# Swapping side chains on a minibinder for a winged helix protein

The target is a winged helix DNA-binding domain-containing protein from Candidatus Marsarchaeota group 2.

Target sequence: MSERVKIRLYILLTLYVYRELSFMGIYKILNGRFKLTKGRLDYHLKQLCQEGLLTYRKSFPFLDGSRVKYRITQKGIDEITEIRNMIEVHIGDFDNEH

Starting binder: NPAIRAGLRAIRRQQRARRRLARAGGGEDAERRAREVRRAVKHGFKVIRMLERAVAEAERAGDPLLPDLRAVLAEVMFQVVNSQ

In silico complex, binder last:
């Protein structure tokens, strides 16, 4: 499974658990599991929002950019299920060849 | 809660199987440990479906365990993904 797919799934699962987090909230949780630059995280968050898997709101305008809050959408929850299904089918195919 | 307990057991089983594989020498020993990891991952998928049902029920009922159920479900999923 590609690194891109793993990072996307980790983001979706994190917001599935915590429901709403700032950029830095997501960064701190994911950086505890694997190394991820802030630039890479920003790229993936933007892509997931464009795809409708996440949404965001501005909580309180302030001088720093940490006031954006991200949420997972139902489409994002469905994507978690689709990725789980893909991995499960892959493992089933492997077992059938043995 | 039986789904939480099942999830925690699945997490521990996968962790143990991966540690045993990491310590394996080579050849047949490594192959046996790799099969144990695959079996633990397959069990993890069964537990994921159980946790998904438990989450859906907790959402409907307003169960205060909902956050714990989600966290355990997510951790089992992290582990099955990490094996790929």
């Amino acid at each position: 499974m590609s690194e891109r797919v793993k990072i996307r799934l980790y983001i979706l699962l994190t917001l599935y658990v915590y429901r709403e987090l700032s950029f830095m909230g997501i960064y701190k949780i994911l950086n505890g599991r694997f190394k991820l630059t802030k630039g890479r995280l920003d790229y993936h968050l933007k892509q997931l929002c464009q795809e409708g898997l996440l949404t965001y709101r501005k909580s309180f305008p302030f001088l720093d950019g940490s006031r954006v809050k991200y949420r997972i959408t139902q489409k994002g929850i469905d994507e978690i299920t689709e990725i789980r299904n893909m991995i499960e089918v892959h493992i089933g195919d492997f077992d059938n060849e043995h | 809660n039986p789904a939480i307990r099942a999830g925690l057991r699945a997490i521990r089983r996968q962790q143990r199987a991966r540690r045993r594989l990491a310590r394996a020498g080579g050849g047949e020993d490594a192959e046996r440990r790799a099969r144990e990891v695959r079996r633990a991952v397959k069990h993890g998928f069964k537990v994921i479906r159980m946790l998904e049902r438990a989450v859906a029920e907790a959402e409907r009922a307003g169960d205060p365990l909902l956050p714990d159920l989600r966290a355990v479900l997510a951790e089992v999923m992290f582990q099955v993904v990490n094996s790929q």

Every structure and binding outcome here is computed, not measured.

1. The binder's R70, on helix 3, rests against the target's Y16 and near the like-charged R19. Is R70W predicted to outperform the starting design, our current lead? No, it underperforms badly. No reliable bound arrangement emerges, so any gain from removing the repulsion is hidden. The rigid tryptophan may simply not fit.

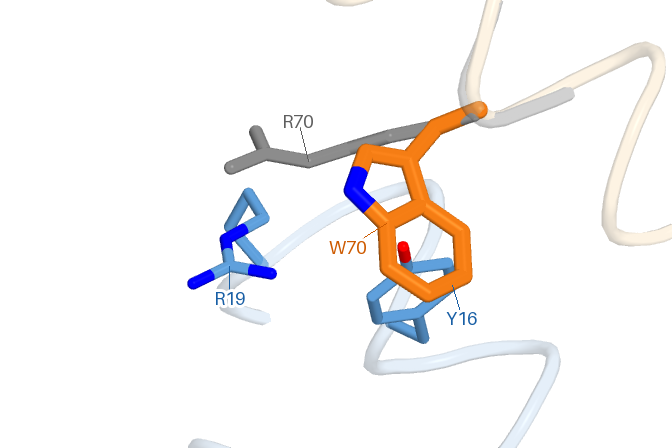
R70W laid onto the earlier pose beside target Y16 and R19, with the old side chain gray, the new one orange and target residues blue. Dashes in these pictures mark polar contacts in a single prediction; only those that persist from model to model count as bonds in the text.

2. The binder's F78, on helix 3, sits against target Y10, L13 and R33. Is F78L expected to increase affinity? No, a decrease is expected. Leucine keeps Y10 and L13 but misses R33. Binder N82 gains a hydrogen bond to target Y10, while binder Q84 leaves target M1. The broader aromatic ring probably fills this patch better.

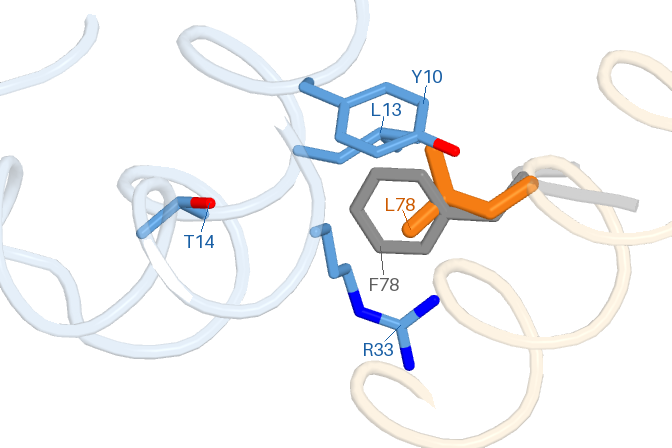
F78L with target Y10, L13, T14 and R33.

3. On helix 2, the binder's E52 forms a salt bridge with target R84. Would E52N be preferred over the current lead? No, the lead is predicted to bind better. The neutral asparagine lies against target Y16 instead, and the binder shifts, breaking the bridge from its K42 to target D95. The glutamate's charge may help hold helix 2 in place.

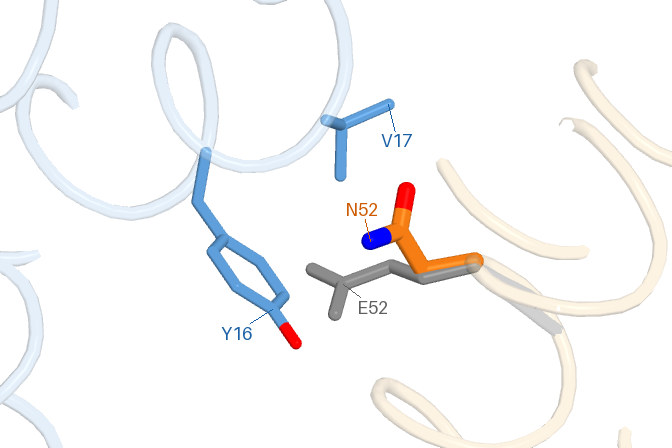
E52N near target Y16 and V17, with the old binder laid onto the new pose.

4. If E52R replaced that same partner of target R84, would predicted binding suffer? Yes, severely. The model finds no dependable docking. Arginine would put a positive charge opposite another, which plausibly explains why reversing the charge costs more than removing it.

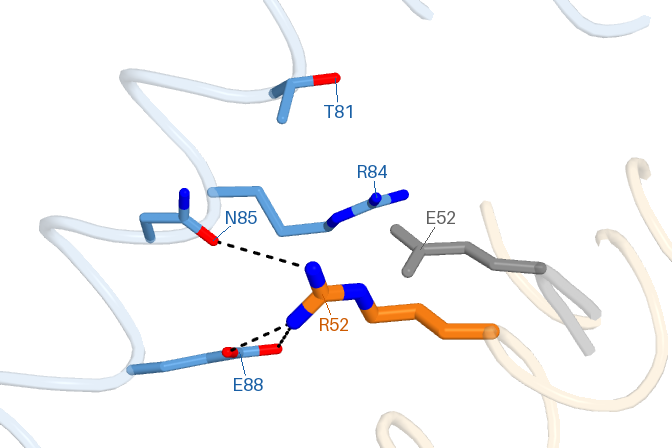
E52R with target T81, R84, N85 and E88.

5. The binder's E75, on helix 3, pairs with the positively charged target R33. How does E75F compare with the current lead? It probably underperforms. Phenylalanine makes no lasting contact with the target, and binder Q84 loses target M1. The ring apparently offers nothing to replace the salt bridge.

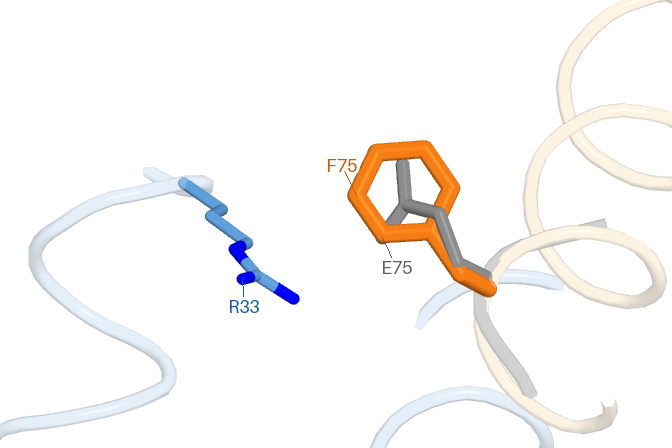
E75F with target R33.

6. The binder's R49, on helix 2, bridges to target E88 but also sits near the like-charged target R84. In which direction does R49L push predicted binding? Downward. The variant's placement is too uncertain to read contacts from, but the attraction to E88 may be worth more than the repulsion costs.

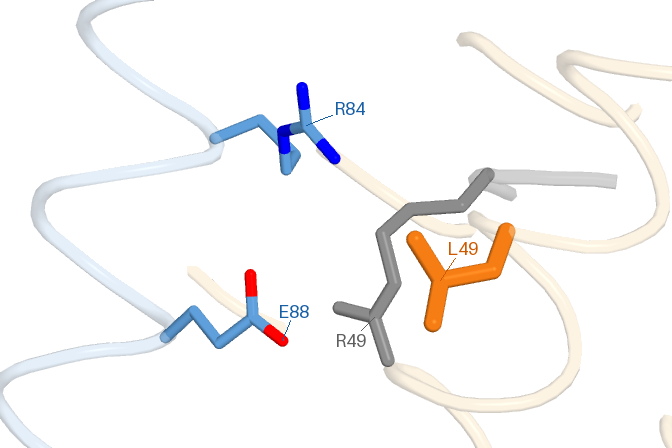
R49L laid onto the earlier pose, with target R84 and E88.

7. The binder's small A74, on helix 3, touches only target L13. Is A74M predicted to outperform the current lead? Yes, and it becomes the new lead. Methionine reaches target L13, T14 and V17, likely covering nonpolar surface that alanine left open. Nearby contacts rearrange too: binder R70 and L73 leave target Y16, binder E52 hydrogen-bonds to it, and binder E59 bridges to target R19.

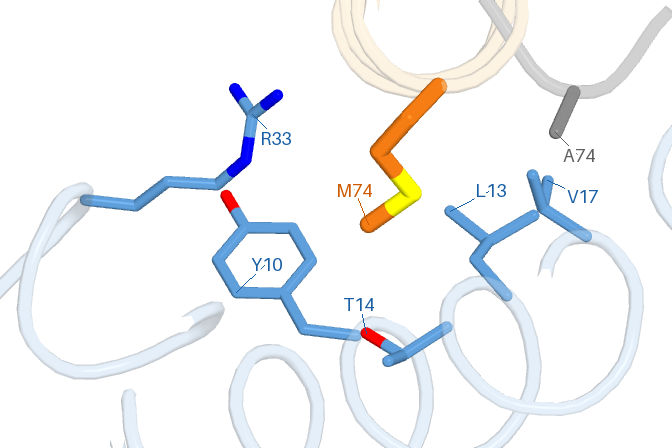
A74M with target Y10, L13, T14, V17 and R33.

8. The binder's Q14, on helix 1, has no stable contact with the target. Is Q14M expected to increase affinity? Yes, an increase is expected, and the swap joins A74M in the lead. Methionine also stays clear of the target, while binder R38 and V81 lose their hold on target I91 and I87, respectively. The contacts don't explain this gain.

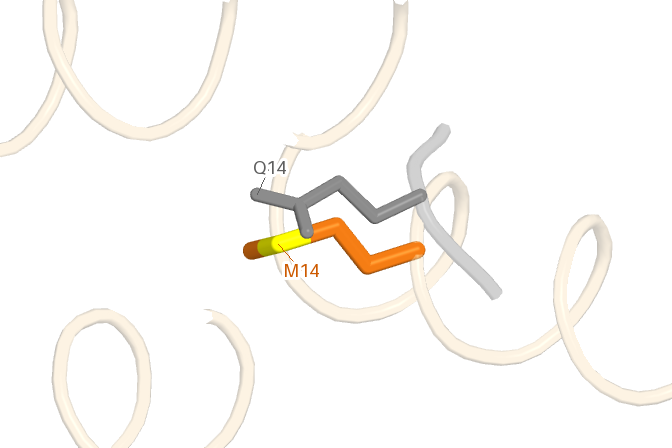
Q14M, with no target residue close enough to draw.

9. In the current lead, binder M74 lies against target L13, T14, V17 and Y18. Would M74V be preferred? Yes, it is predicted to bind better and is carried forward. Valine keeps those neighbors and adds target Y10, which now also hydrogen-bonds to binder E75. Binder F78 reaches target K6, although the bonds to target Y16 and R19 from step 7 disappear. A compact, branched side chain may let helix 3 seat more snugly.

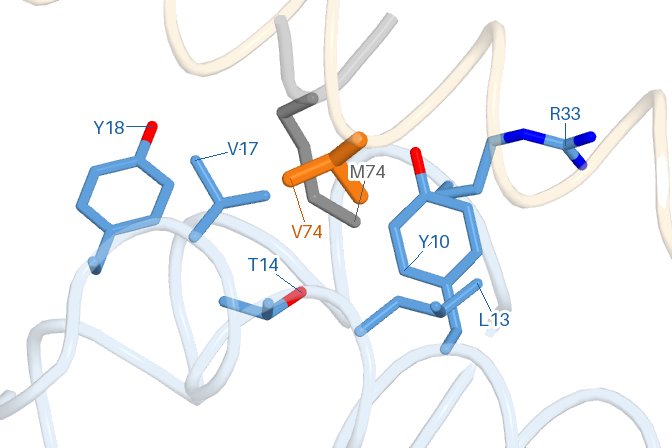
M74V with target Y10, L13, T14, V17, Y18 and R33.

10. The binder's F45, on helix 2, covers target R84, I87 and E88. If F45N were made, would predicted binding suffer? Yes, it would. Asparagine only grazes I87 and E88. A small polar amide is probably a poor partner for isoleucine and the hydrocarbon stems of the charged residues.

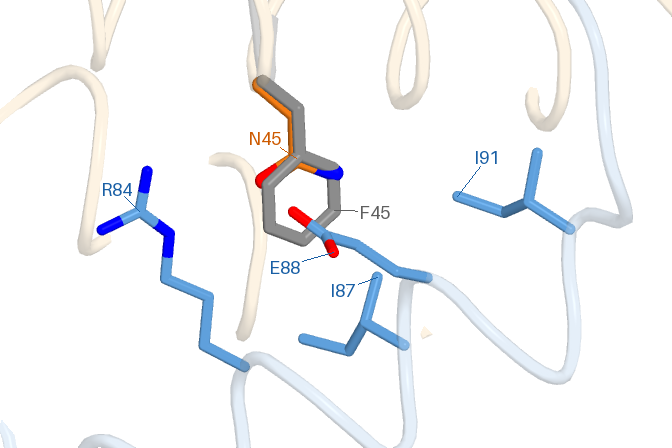
F45N with target R84, I87, E88 and I91.

11. How does F45I, at that same spot against target R84, I87 and E88, compare with the current lead? It probably matches it, so phenylalanine stays. Isoleucine touches only E88, which suggests that nonpolar character matters more here than the reach of the ring.

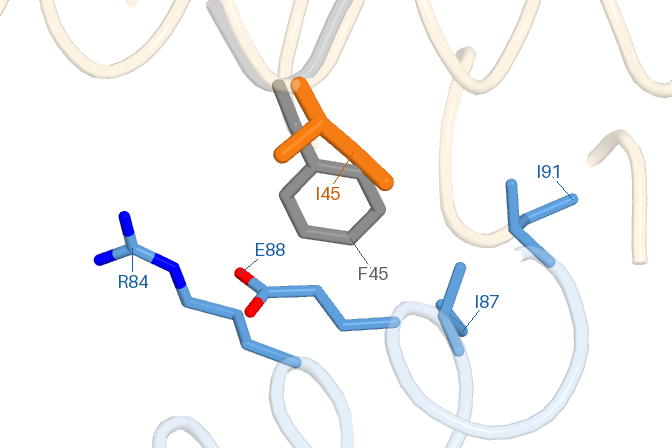
F45I with target R84, I87, E88 and I91.

12. The binder's K42, on helix 2, leans on target I91 and forms a salt bridge with D95. Which way does K42M push predicted binding? Nowhere much, and the lead is unchanged. Methionine keeps I91 and gives up the bridge, while binder F78 picks up target R33. Lysine's hydrocarbon stem may be doing much of the work.

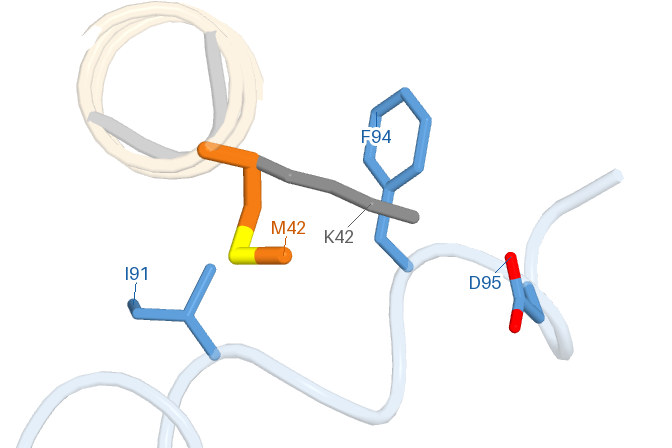
K42M with target I91, F94 and D95.

13. Back at binder F45, which faces target R84, I87 and E88, is F45M predicted to outperform the current lead? No, they perform alike. Methionine preserves those contacts, while binder F78 gains target R33 and binder V81 loses target I87. A flexible nonpolar chain seems an adequate substitute for the ring.

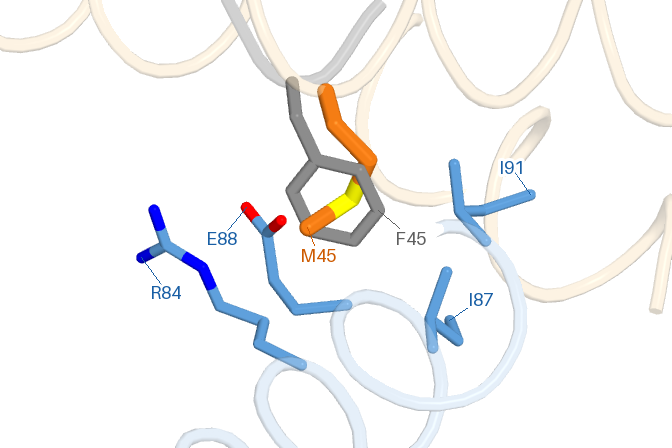
F45M with target R84, I87, E88 and I91.

14. The binder's E75 now hydrogen-bonds to target Y10 as well as bridging to R33. Is E75D expected to increase affinity? No, little change is expected, and glutamate remains. Aspartate makes both interactions, so the acidic group appears to count for more than the length of its tether.

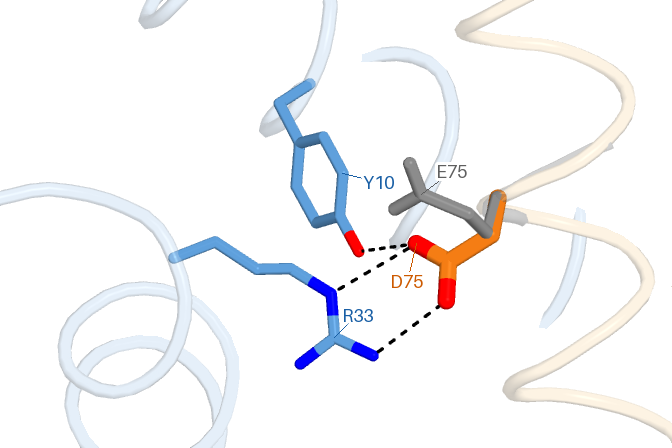
E75D with target Y10 and R33.

15. Would F45V, replacing the binder's ring against target R84, I87 and E88, be preferred over the current lead? No, neither is predicted to bind better, and the lead stands. Like isoleucine, valine touches only E88. Its similar size to asparagine suggests that polarity, more than lost bulk, caused the drop in step 10.

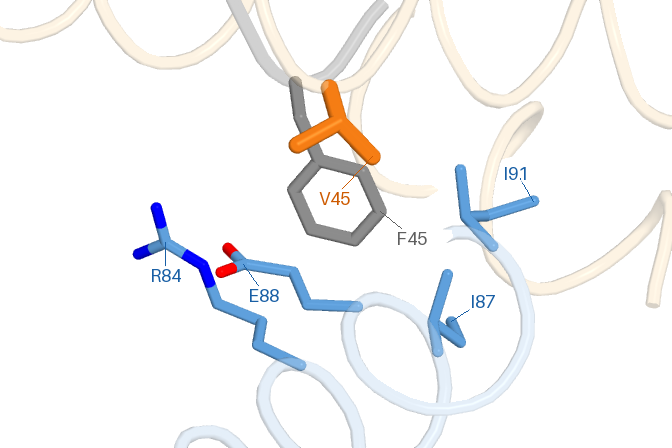
F45V with target R84, I87, E88 and I91.

16. If E75L replaced the binder's link to target Y10 and R33, would predicted binding suffer? Yes, it would. Leucine still touches R33 but can form neither the salt bridge nor the hydrogen bond. Together with the phenylalanine and aspartate results, this points to a need for an acid here.

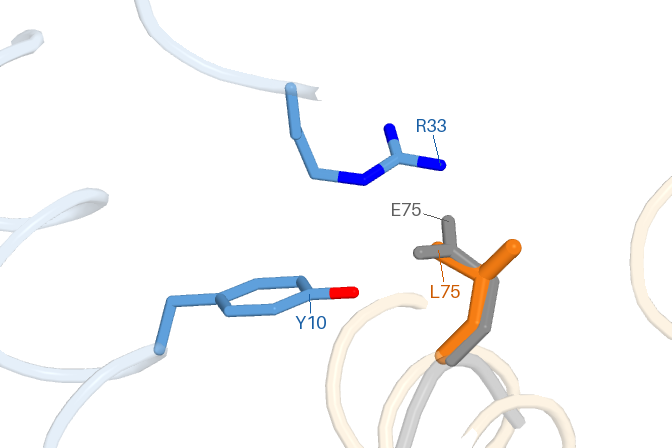
E75L with target Y10 and R33.

The best design is the lead from step 9, which carries Q14M+A74V and is predicted to bind far better than the starting binder.

Final binder: NPAIRAGLRAIRRMQRARRRLARAGGGEDAERRAREVRRAVKHGFKVIRMLERAVAEAERAGDPLLPDLRAVLVEVMFQVVNSQ

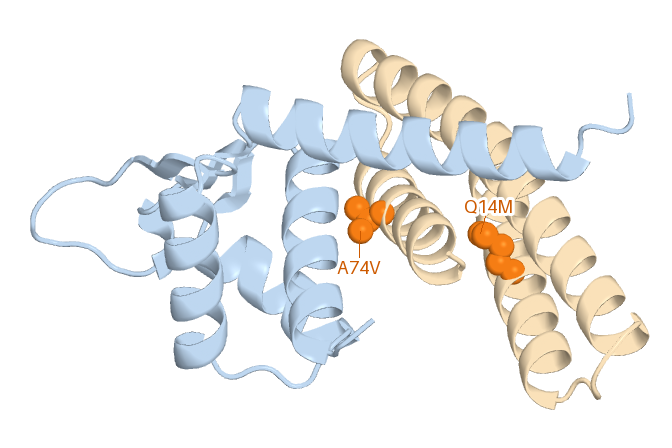
The final complex, with the target pale blue, the binder pale orange and the changed side chains as orange spheres.

So what does this target want? Along binder helix 3, the predictions favor close nonpolar packing on the target surface around L9, Y10, L13, T14, V17 and Y18. Position 74 does best with valine, followed by methionine and then alanine, and position 78 prefers phenylalanine to leucine. Binder M77 and V81 extend this packing, though neither was varied.

Along helix 2, the predictions favor a nonpolar residue at position 45, where phenylalanine, methionine, isoleucine and valine all serve. Position 42 accepts lysine or methionine against target I91. Away from the interface, methionine is favored at binder position 14 for reasons that remain unclear.

The predictions also favor matched charges around these patches: glutamate at binder position 52 for target R84, arginine at 49 for target E88, and either acid at 75 for target R33 and Y10. They argue against removing those charges or making position 45 polar, and most strongly against arginine at 52 and tryptophan at 70.